Interviewer: The surface our binder covers is a patchwork of loops, strand edges and helix on a flavin-nucleotide-binding protein from Bacillota. The binder is a 94-residue minibinder.

The target sequence is: MLPDKVRKLFQEHLWYIATYGDEPNVVPVGFKCVCDDGRLAIGAVLLETTLENIKANGKIAVSCANPLTGEAYQIKGTAKIVTEGEAYEHYQKLTEDTFKGTMSLKCAVIITPEKLINCSPNEHNKEDISL

The starting binder sequence is: SNFPGPSAADLLFLIQMGLNSLSEFKNGQKSVFKTVDDVVDFTISVAEDVIDNLKKHPGDKELRKQAIKLIDVALQYAGPKKAKRLNELKKKIQ

How do the two meet?

Designer: Every structure and outcome here is computed, so my verdicts reflect predictions rather than measured affinities. The binder's opening loop lies against target Cys33 and the helix bearing Glu86, Ala87 and His90. Binder helix 1 crosses the target around Gly30, Phe31 and Lys32, while the following loop and helix 2 cover the target stretch from Asp97 to Met103.

Interviewer: How would you categorise Phe3→Lys in the binder: affinity-enhancing, affinity-reducing or affinity-neutral?

Designer: Affinity-reducing, by prediction. Phe3, in the opening loop, rests against target Cys33, Glu86, Ala87 and His90. With lysine, the binder cannot be placed reliably, so there are no new contacts to describe. A charged amine probably suits this partly nonpolar pocket poorly. Phe3 stays.

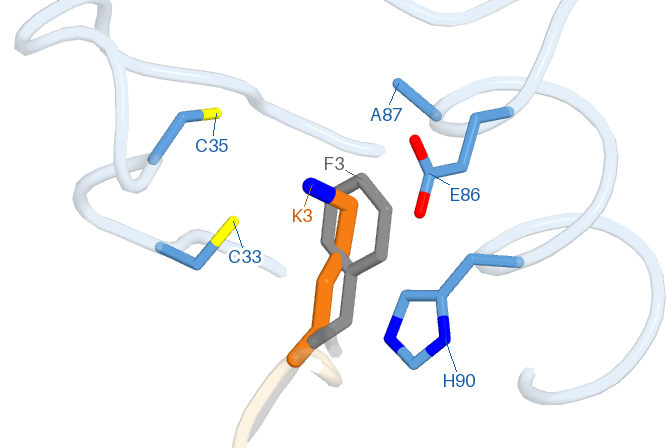
Phe3→Lys near target Cys33, Cys35, Glu86, Ala87 and His90, with the old side chain gray, the new one orange and target residues blue. Here and below, any dashes link polar atoms that lie close in one sampled model; the text follows the consensus of the predictions, so the two can differ.

Interviewer: Quick check on Met17→Ala: gain, loss or wash?

Designer: A predicted loss. Met17 reaches from helix 1 to target Phe99 and Met103, whereas alanine holds no lasting contact. A lone methyl group seems too short to reach this hydrophobic patch, and the substitution is dropped.

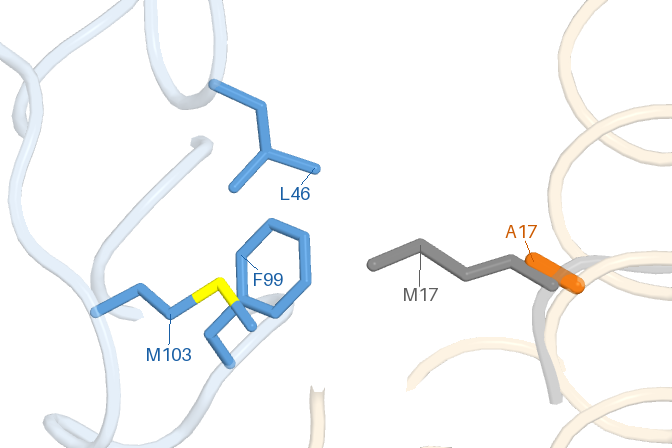
Met17→Ala with target Leu46, Phe99 and Met103.

Interviewer: For Met17→Thr, which way does binding move, if at all?

Designer: Downward: modelled binding deteriorates. Threonine also loses hold of target Phe99 and Met103. It is more polar than alanine, but both are short, which suggests that methionine's reach is what matters. Met17 stays.

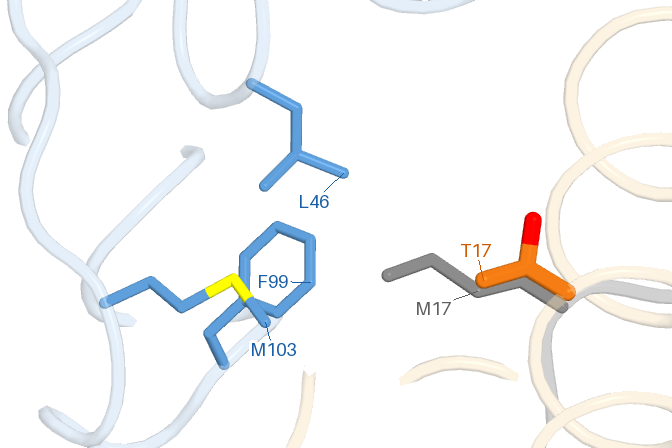
Met17→Thr with target Leu46, Phe99 and Met103.

Interviewer: Is binding gained or reduced with Asn87→Glu?

Designer: Neither; it is predicted to be about unchanged. Binder position 87 is on helix 4, where neither side chain engages the target, so the added charge presumably has little to act on. The starting design remains the running best.

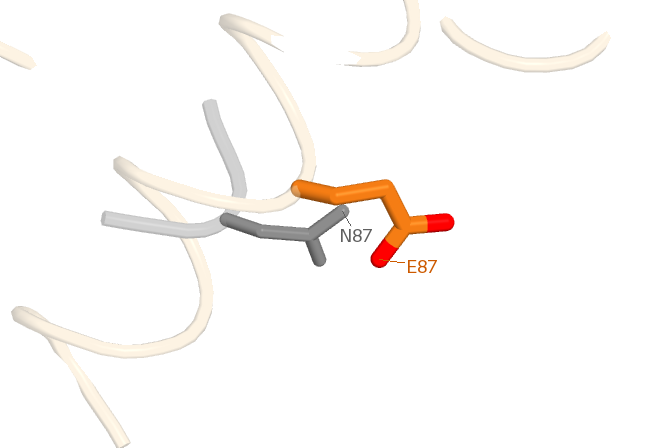
Asn87→Glu, with no target residue near enough to draw.

Interviewer: How does Asp41→Thr fare compared with the running best?

Designer: About equally, in the predictions. Asp41, on helix 2, only grazes target Lys100, and threonine settles against it. That closer fit may be offset by losing a negative charge near the lysine, or may simply matter little. It is not carried forward.

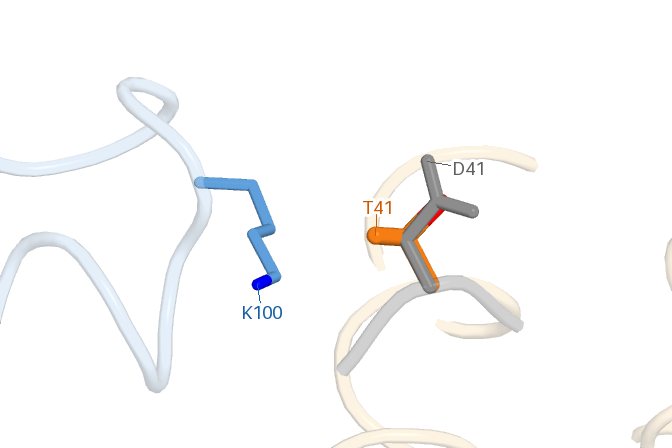
Asp41→Thr beside target Lys100.

Interviewer: Is Phe42→Ile affinity-enhancing, affinity-reducing or affinity-neutral?

Designer: Affinity-reducing, as computed. Phe42, on helix 2, covers target Thr98 and Phe99, while isoleucine keeps only Phe99. The backbone of binder Pro4 gains a hydrogen bond to target His90, but that apparently cannot compensate. The broad ring probably spans this surface better than a smaller, branched side chain. Phe42 stays.

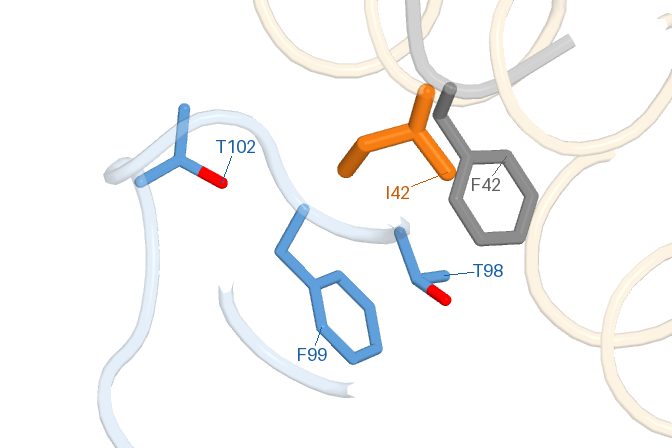
Phe42→Ile with target Thr98, Phe99 and Thr102.

Interviewer: And Phe3→Tyr: gain, loss or wash?

Designer: A predicted wash. Tyrosine keeps the contacts with target Cys33, Glu86, Ala87 and His90 and also reaches Cys35. The pocket seems to accommodate the hydroxyl without rewarding it, so the running best is unchanged.

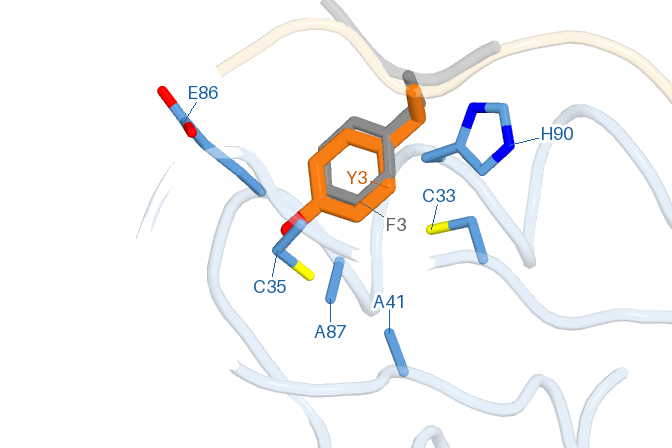
Phe3→Tyr among target Cys33, Cys35, Ala41, Glu86, Ala87 and His90.

Interviewer: For Asp49→Gln, what is the direction of any change in binding?

Designer: Upward: predicted binding improves greatly. Asp49, on helix 2, scarcely reaches target Thr98, but glutamine forms a hydrogen bond with it. Glutamine is longer, and its neutral amide can both donate and accept hydrogen bonds. Removing a charge that is costly to bury may help too. This design becomes the running best.

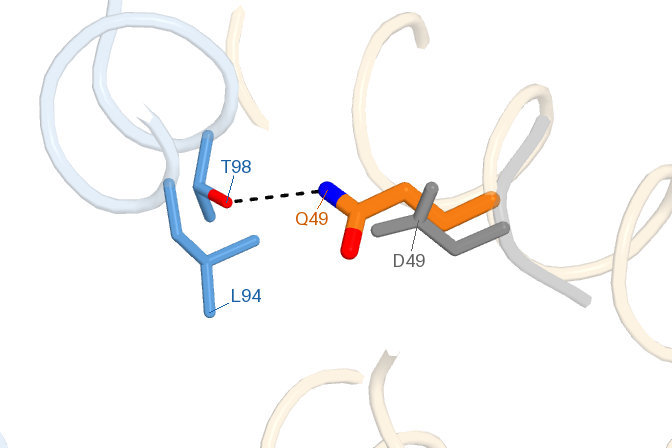
Asp49→Gln with target Leu94 and Thr98.

Interviewer: On that background, is binding gained or reduced with Asp41→Ser?

Designer: Neither; the prediction is about the same. Serine, like aspartate, merely brushes target Lys100. This suggests that the negative charge at binder position 41 contributes little here. Serine is not adopted.

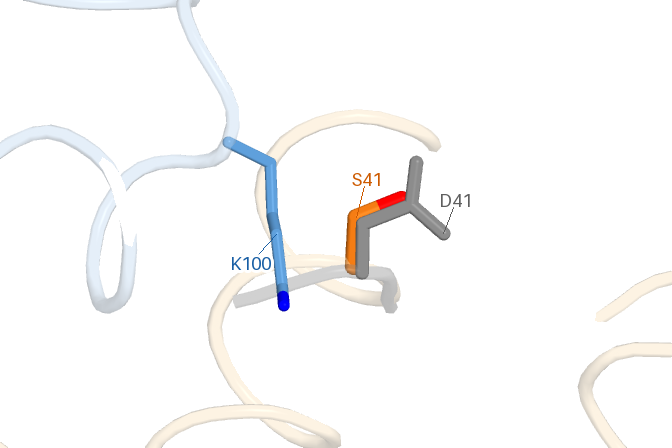
Asp41→Ser beside target Lys100.

Interviewer: How does Asp38→His fare against the running best?

Designer: It is predicted to fare about equally. At this helix 2 position, both residues lean on target Thr102. A small acid and an imidazole ring serve similarly, so the contact appears undemanding. Asp38 stays.

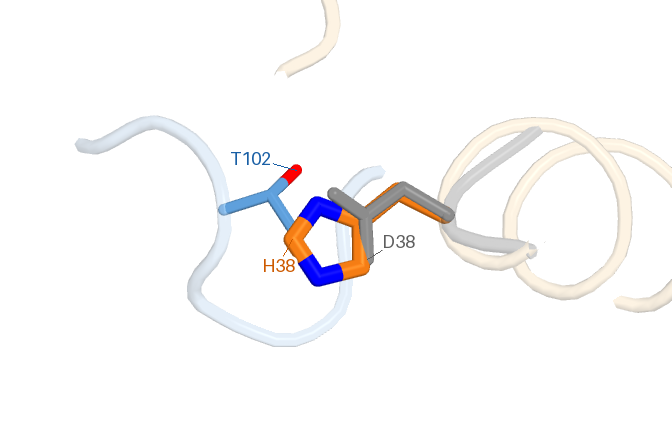
Asp38→His beside target Thr102.

Interviewer: With Gln49 in the binder, how would you categorise Phe3→Tyr?

Designer: Affinity-neutral again, by prediction. Tyrosine once more adds target Cys35 to the residues that phenylalanine touches. The substitution on helix 2 does not seem to alter this pocket's preferences, and tyrosine is set aside.

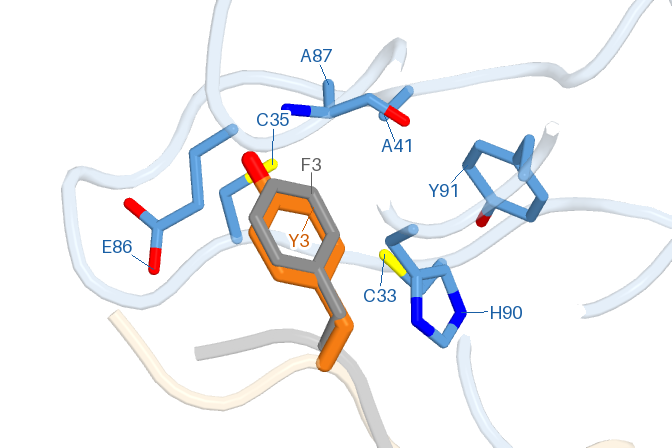
Phe3→Tyr among target Cys33, Cys35, Glu86, Ala87, His90 and Tyr91.

Interviewer: Quick check on Asp10→Tyr: gain, loss or wash?

Designer: A computed loss. Asp10, on helix 1, sits against target Gly30 and forms a salt bridge with Lys32. Tyrosine touches target Leu14, Val29, Gly30 and Phe31 but gives up that charge pair. Binder Ala9 also loses target His13, and binder Phe13 loses target Leu14 and Gly30, so the bulky ring may be displacing its neighbours. Asp10 stays.

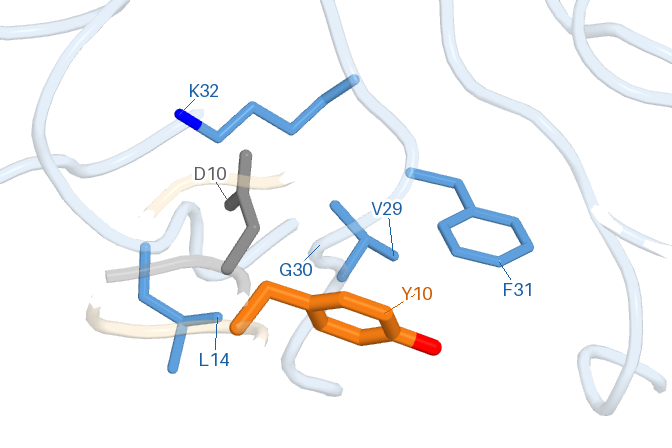
Asp10→Tyr with target Leu14, Val29, Gly30, Phe31 and Lys32.

Interviewer: Which way, if any, does binding move with Phe3→Leu?

Designer: Upward: modelled binding improves. Leucine keeps target Cys33, Glu86, Ala87 and His90 and adds Cys35. Tyrosine reaches Cys35 without benefit, so the likelier explanation lies in the surrounding loop. Binder Ser1 and the Pro4 backbone now hydrogen-bond to target His90, and the binder's Asn2 backbone to target Glu86. A more compact hydrophobic side chain may let the loop settle closer. Leu3 joins Gln49 in the running best.

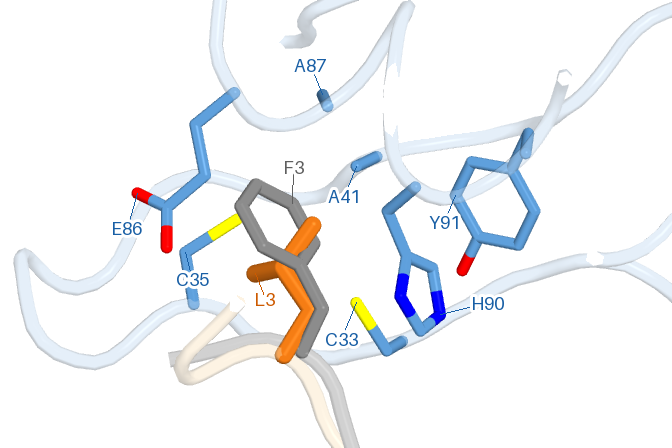
Phe3→Leu among target Cys33, Cys35, Glu86, Ala87, His90 and Tyr91.

Interviewer: With Leu3 in place, is binding gained or reduced with Asp41→Ser?

Designer: Neither; expected binding is much the same. In this design, neither aspartate nor serine keeps a consistent contact with the target, so there seems little to win or lose. Asp41 remains.

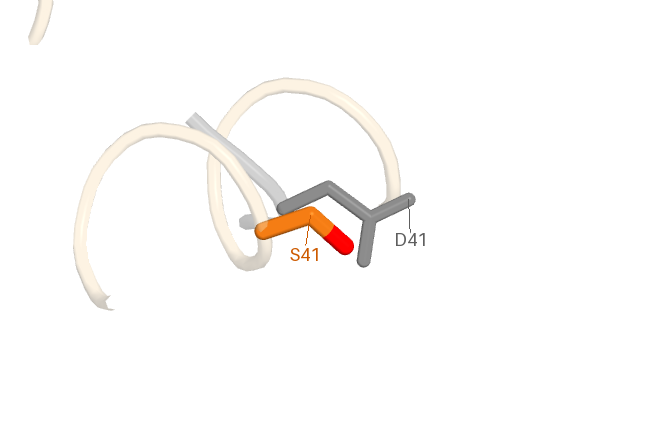
Asp41→Ser, with no target residue close enough to show.

Interviewer: How does Ser45→Gly fare compared with the running best?

Designer: It fares better in the predictions. Ser45, on helix 2, hydrogen-bonds to the backbone of target Asp97 and rests on Thr98, while glycine only skims Asp97, Thr98 and Lys100. Elsewhere, binder Asp41 now lies against target Lys100, and binder Glu48 forms a salt bridge with that lysine. There are losses too: binder Met17 leaves target Met103, and binder Gln49 loses its hydrogen bond to target Thr98.

Glycine usually destabilises a helix, but removing the side chain may let this one shift into a better overall fit. Gly45 is carried forward.

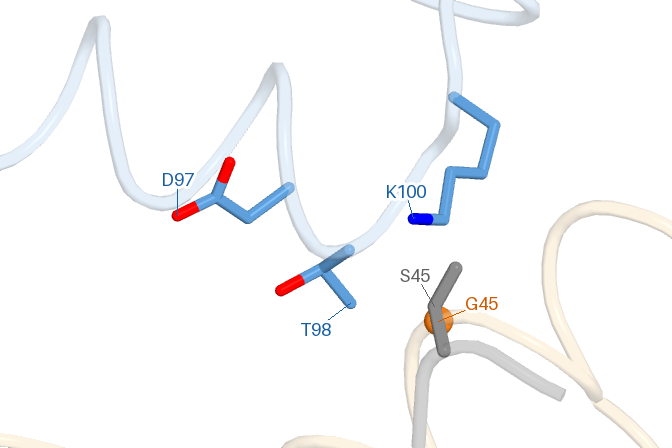
Ser45→Gly with target Asp97, Thr98 and Lys100.

Interviewer: Would you call Val32→Ser affinity-enhancing, affinity-reducing or affinity-neutral?

Designer: Affinity-neutral, as modelled. Val32, in the loop after helix 1, touches target Met103, and serine touches target Leu46 instead. Binder Pro4 also loses its contact with target Gln11. These exchanges appear minor or offsetting, and Val32 stays.

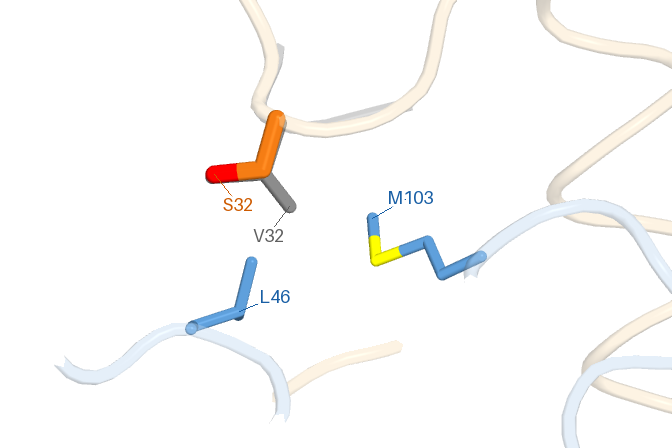
Val32→Ser with target Leu46 and Met103.

Interviewer: Now that the binder has Leu3 and Gly45, is Asp10→Tyr a gain, loss or wash?

Designer: A large predicted loss. Tyrosine meets target Leu14, Gly30 and Phe31, but the salt bridge to Lys32 disappears again. The opening loop loosens as well: binder Ser1, Leu3 and Pro4 lose their packing against target His90, Cys35 and Gln11, respectively. Binder Met17 regains target Met103 and binder Phe33 picks up target Thr102, without rescuing the design. The missing salt bridge is common to both tyrosine designs, making it a likely cause, though added bulk may share the blame. Asp10 is kept.

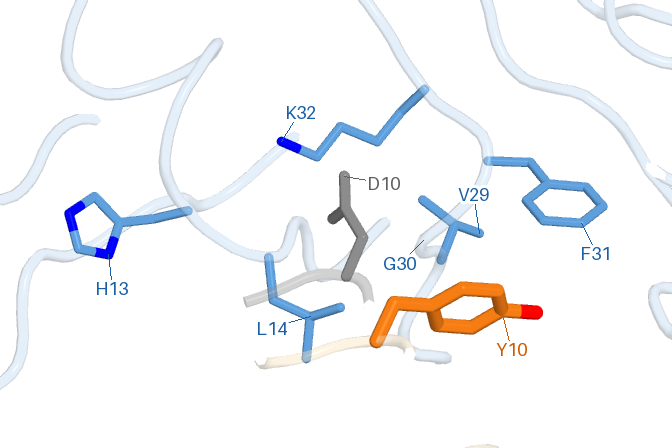
Asp10→Tyr with target His13, Leu14, Val29, Gly30, Phe31 and Lys32.

Interviewer: For Val46→Ser, what is the direction of any change in binding?

Designer: No directional change is predicted. On helix 2, valine and serine each make only glancing contact with target Thr98, which is probably why the switch to a polar side chain matters so little. The running best stands.

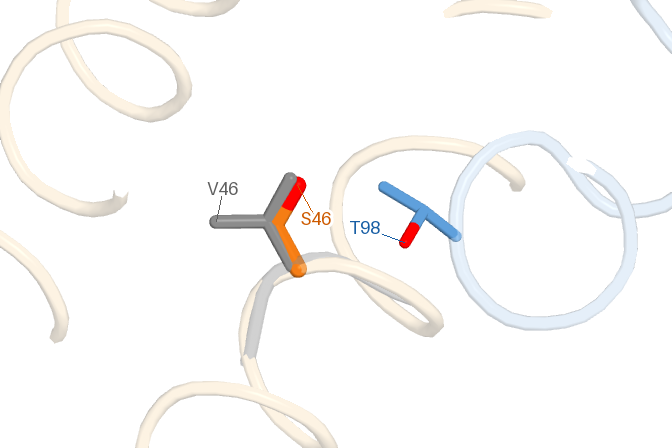
Val46→Ser beside target Thr98.

Interviewer: Which design is best overall?

Designer: The one carrying Phe3→Leu/Ser45→Gly/Asp49→Gln. It is predicted to bind far better than the start, and its interface is modelled with confidence.

Its sequence is: SNLPGPSAADLLFLIQMGLNSLSEFKNGQKSVFKTVDDVVDFTIGVAEQVIDNLKKHPGDKELRKQAIKLIDVALQYAGPKKAKRLNELKKKIQ

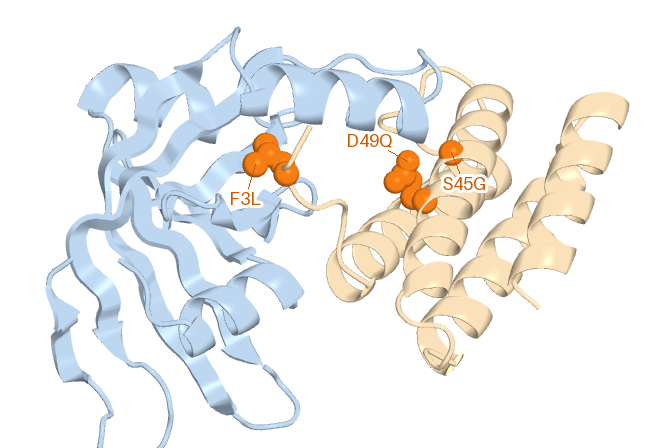
The whole final complex, with the target pale blue, the binder pale orange and the side chains that differ from the start as orange spheres.

Interviewer: What does this target want from a binder?

Designer: The predictions favor hydrophobic anchors supported by charge pairs. At binder position 3, leucine suits the pocket around target Cys33 and His90 better than the aromatic rings, apparently by letting the loop form hydrogen bonds. Around target Phe99, they favor a long nonpolar side chain at binder position 17 and a broad ring at 42. Binder Phe13, Leu14 and Phe33 add hydrophobic contact, though no substitution tests them. Binder Asp10 pairs with target Lys32, and binder Glu48, also untested, pairs with target Lys100.

On helix 2, the predictions favor glycine at 45 and glutamine at 49. In the final design, Gln49 lies against target Leu94 without its earlier hydrogen bond, so its length and neutrality may matter more than that bond. Binder positions 32, 38, 41, 46 and 87 tolerate the substitutions tried. The choices to avoid are lysine at 3, short side chains at 17, isoleucine in place of the ring at 42, and tyrosine in place of the salt-bridging acid at 10.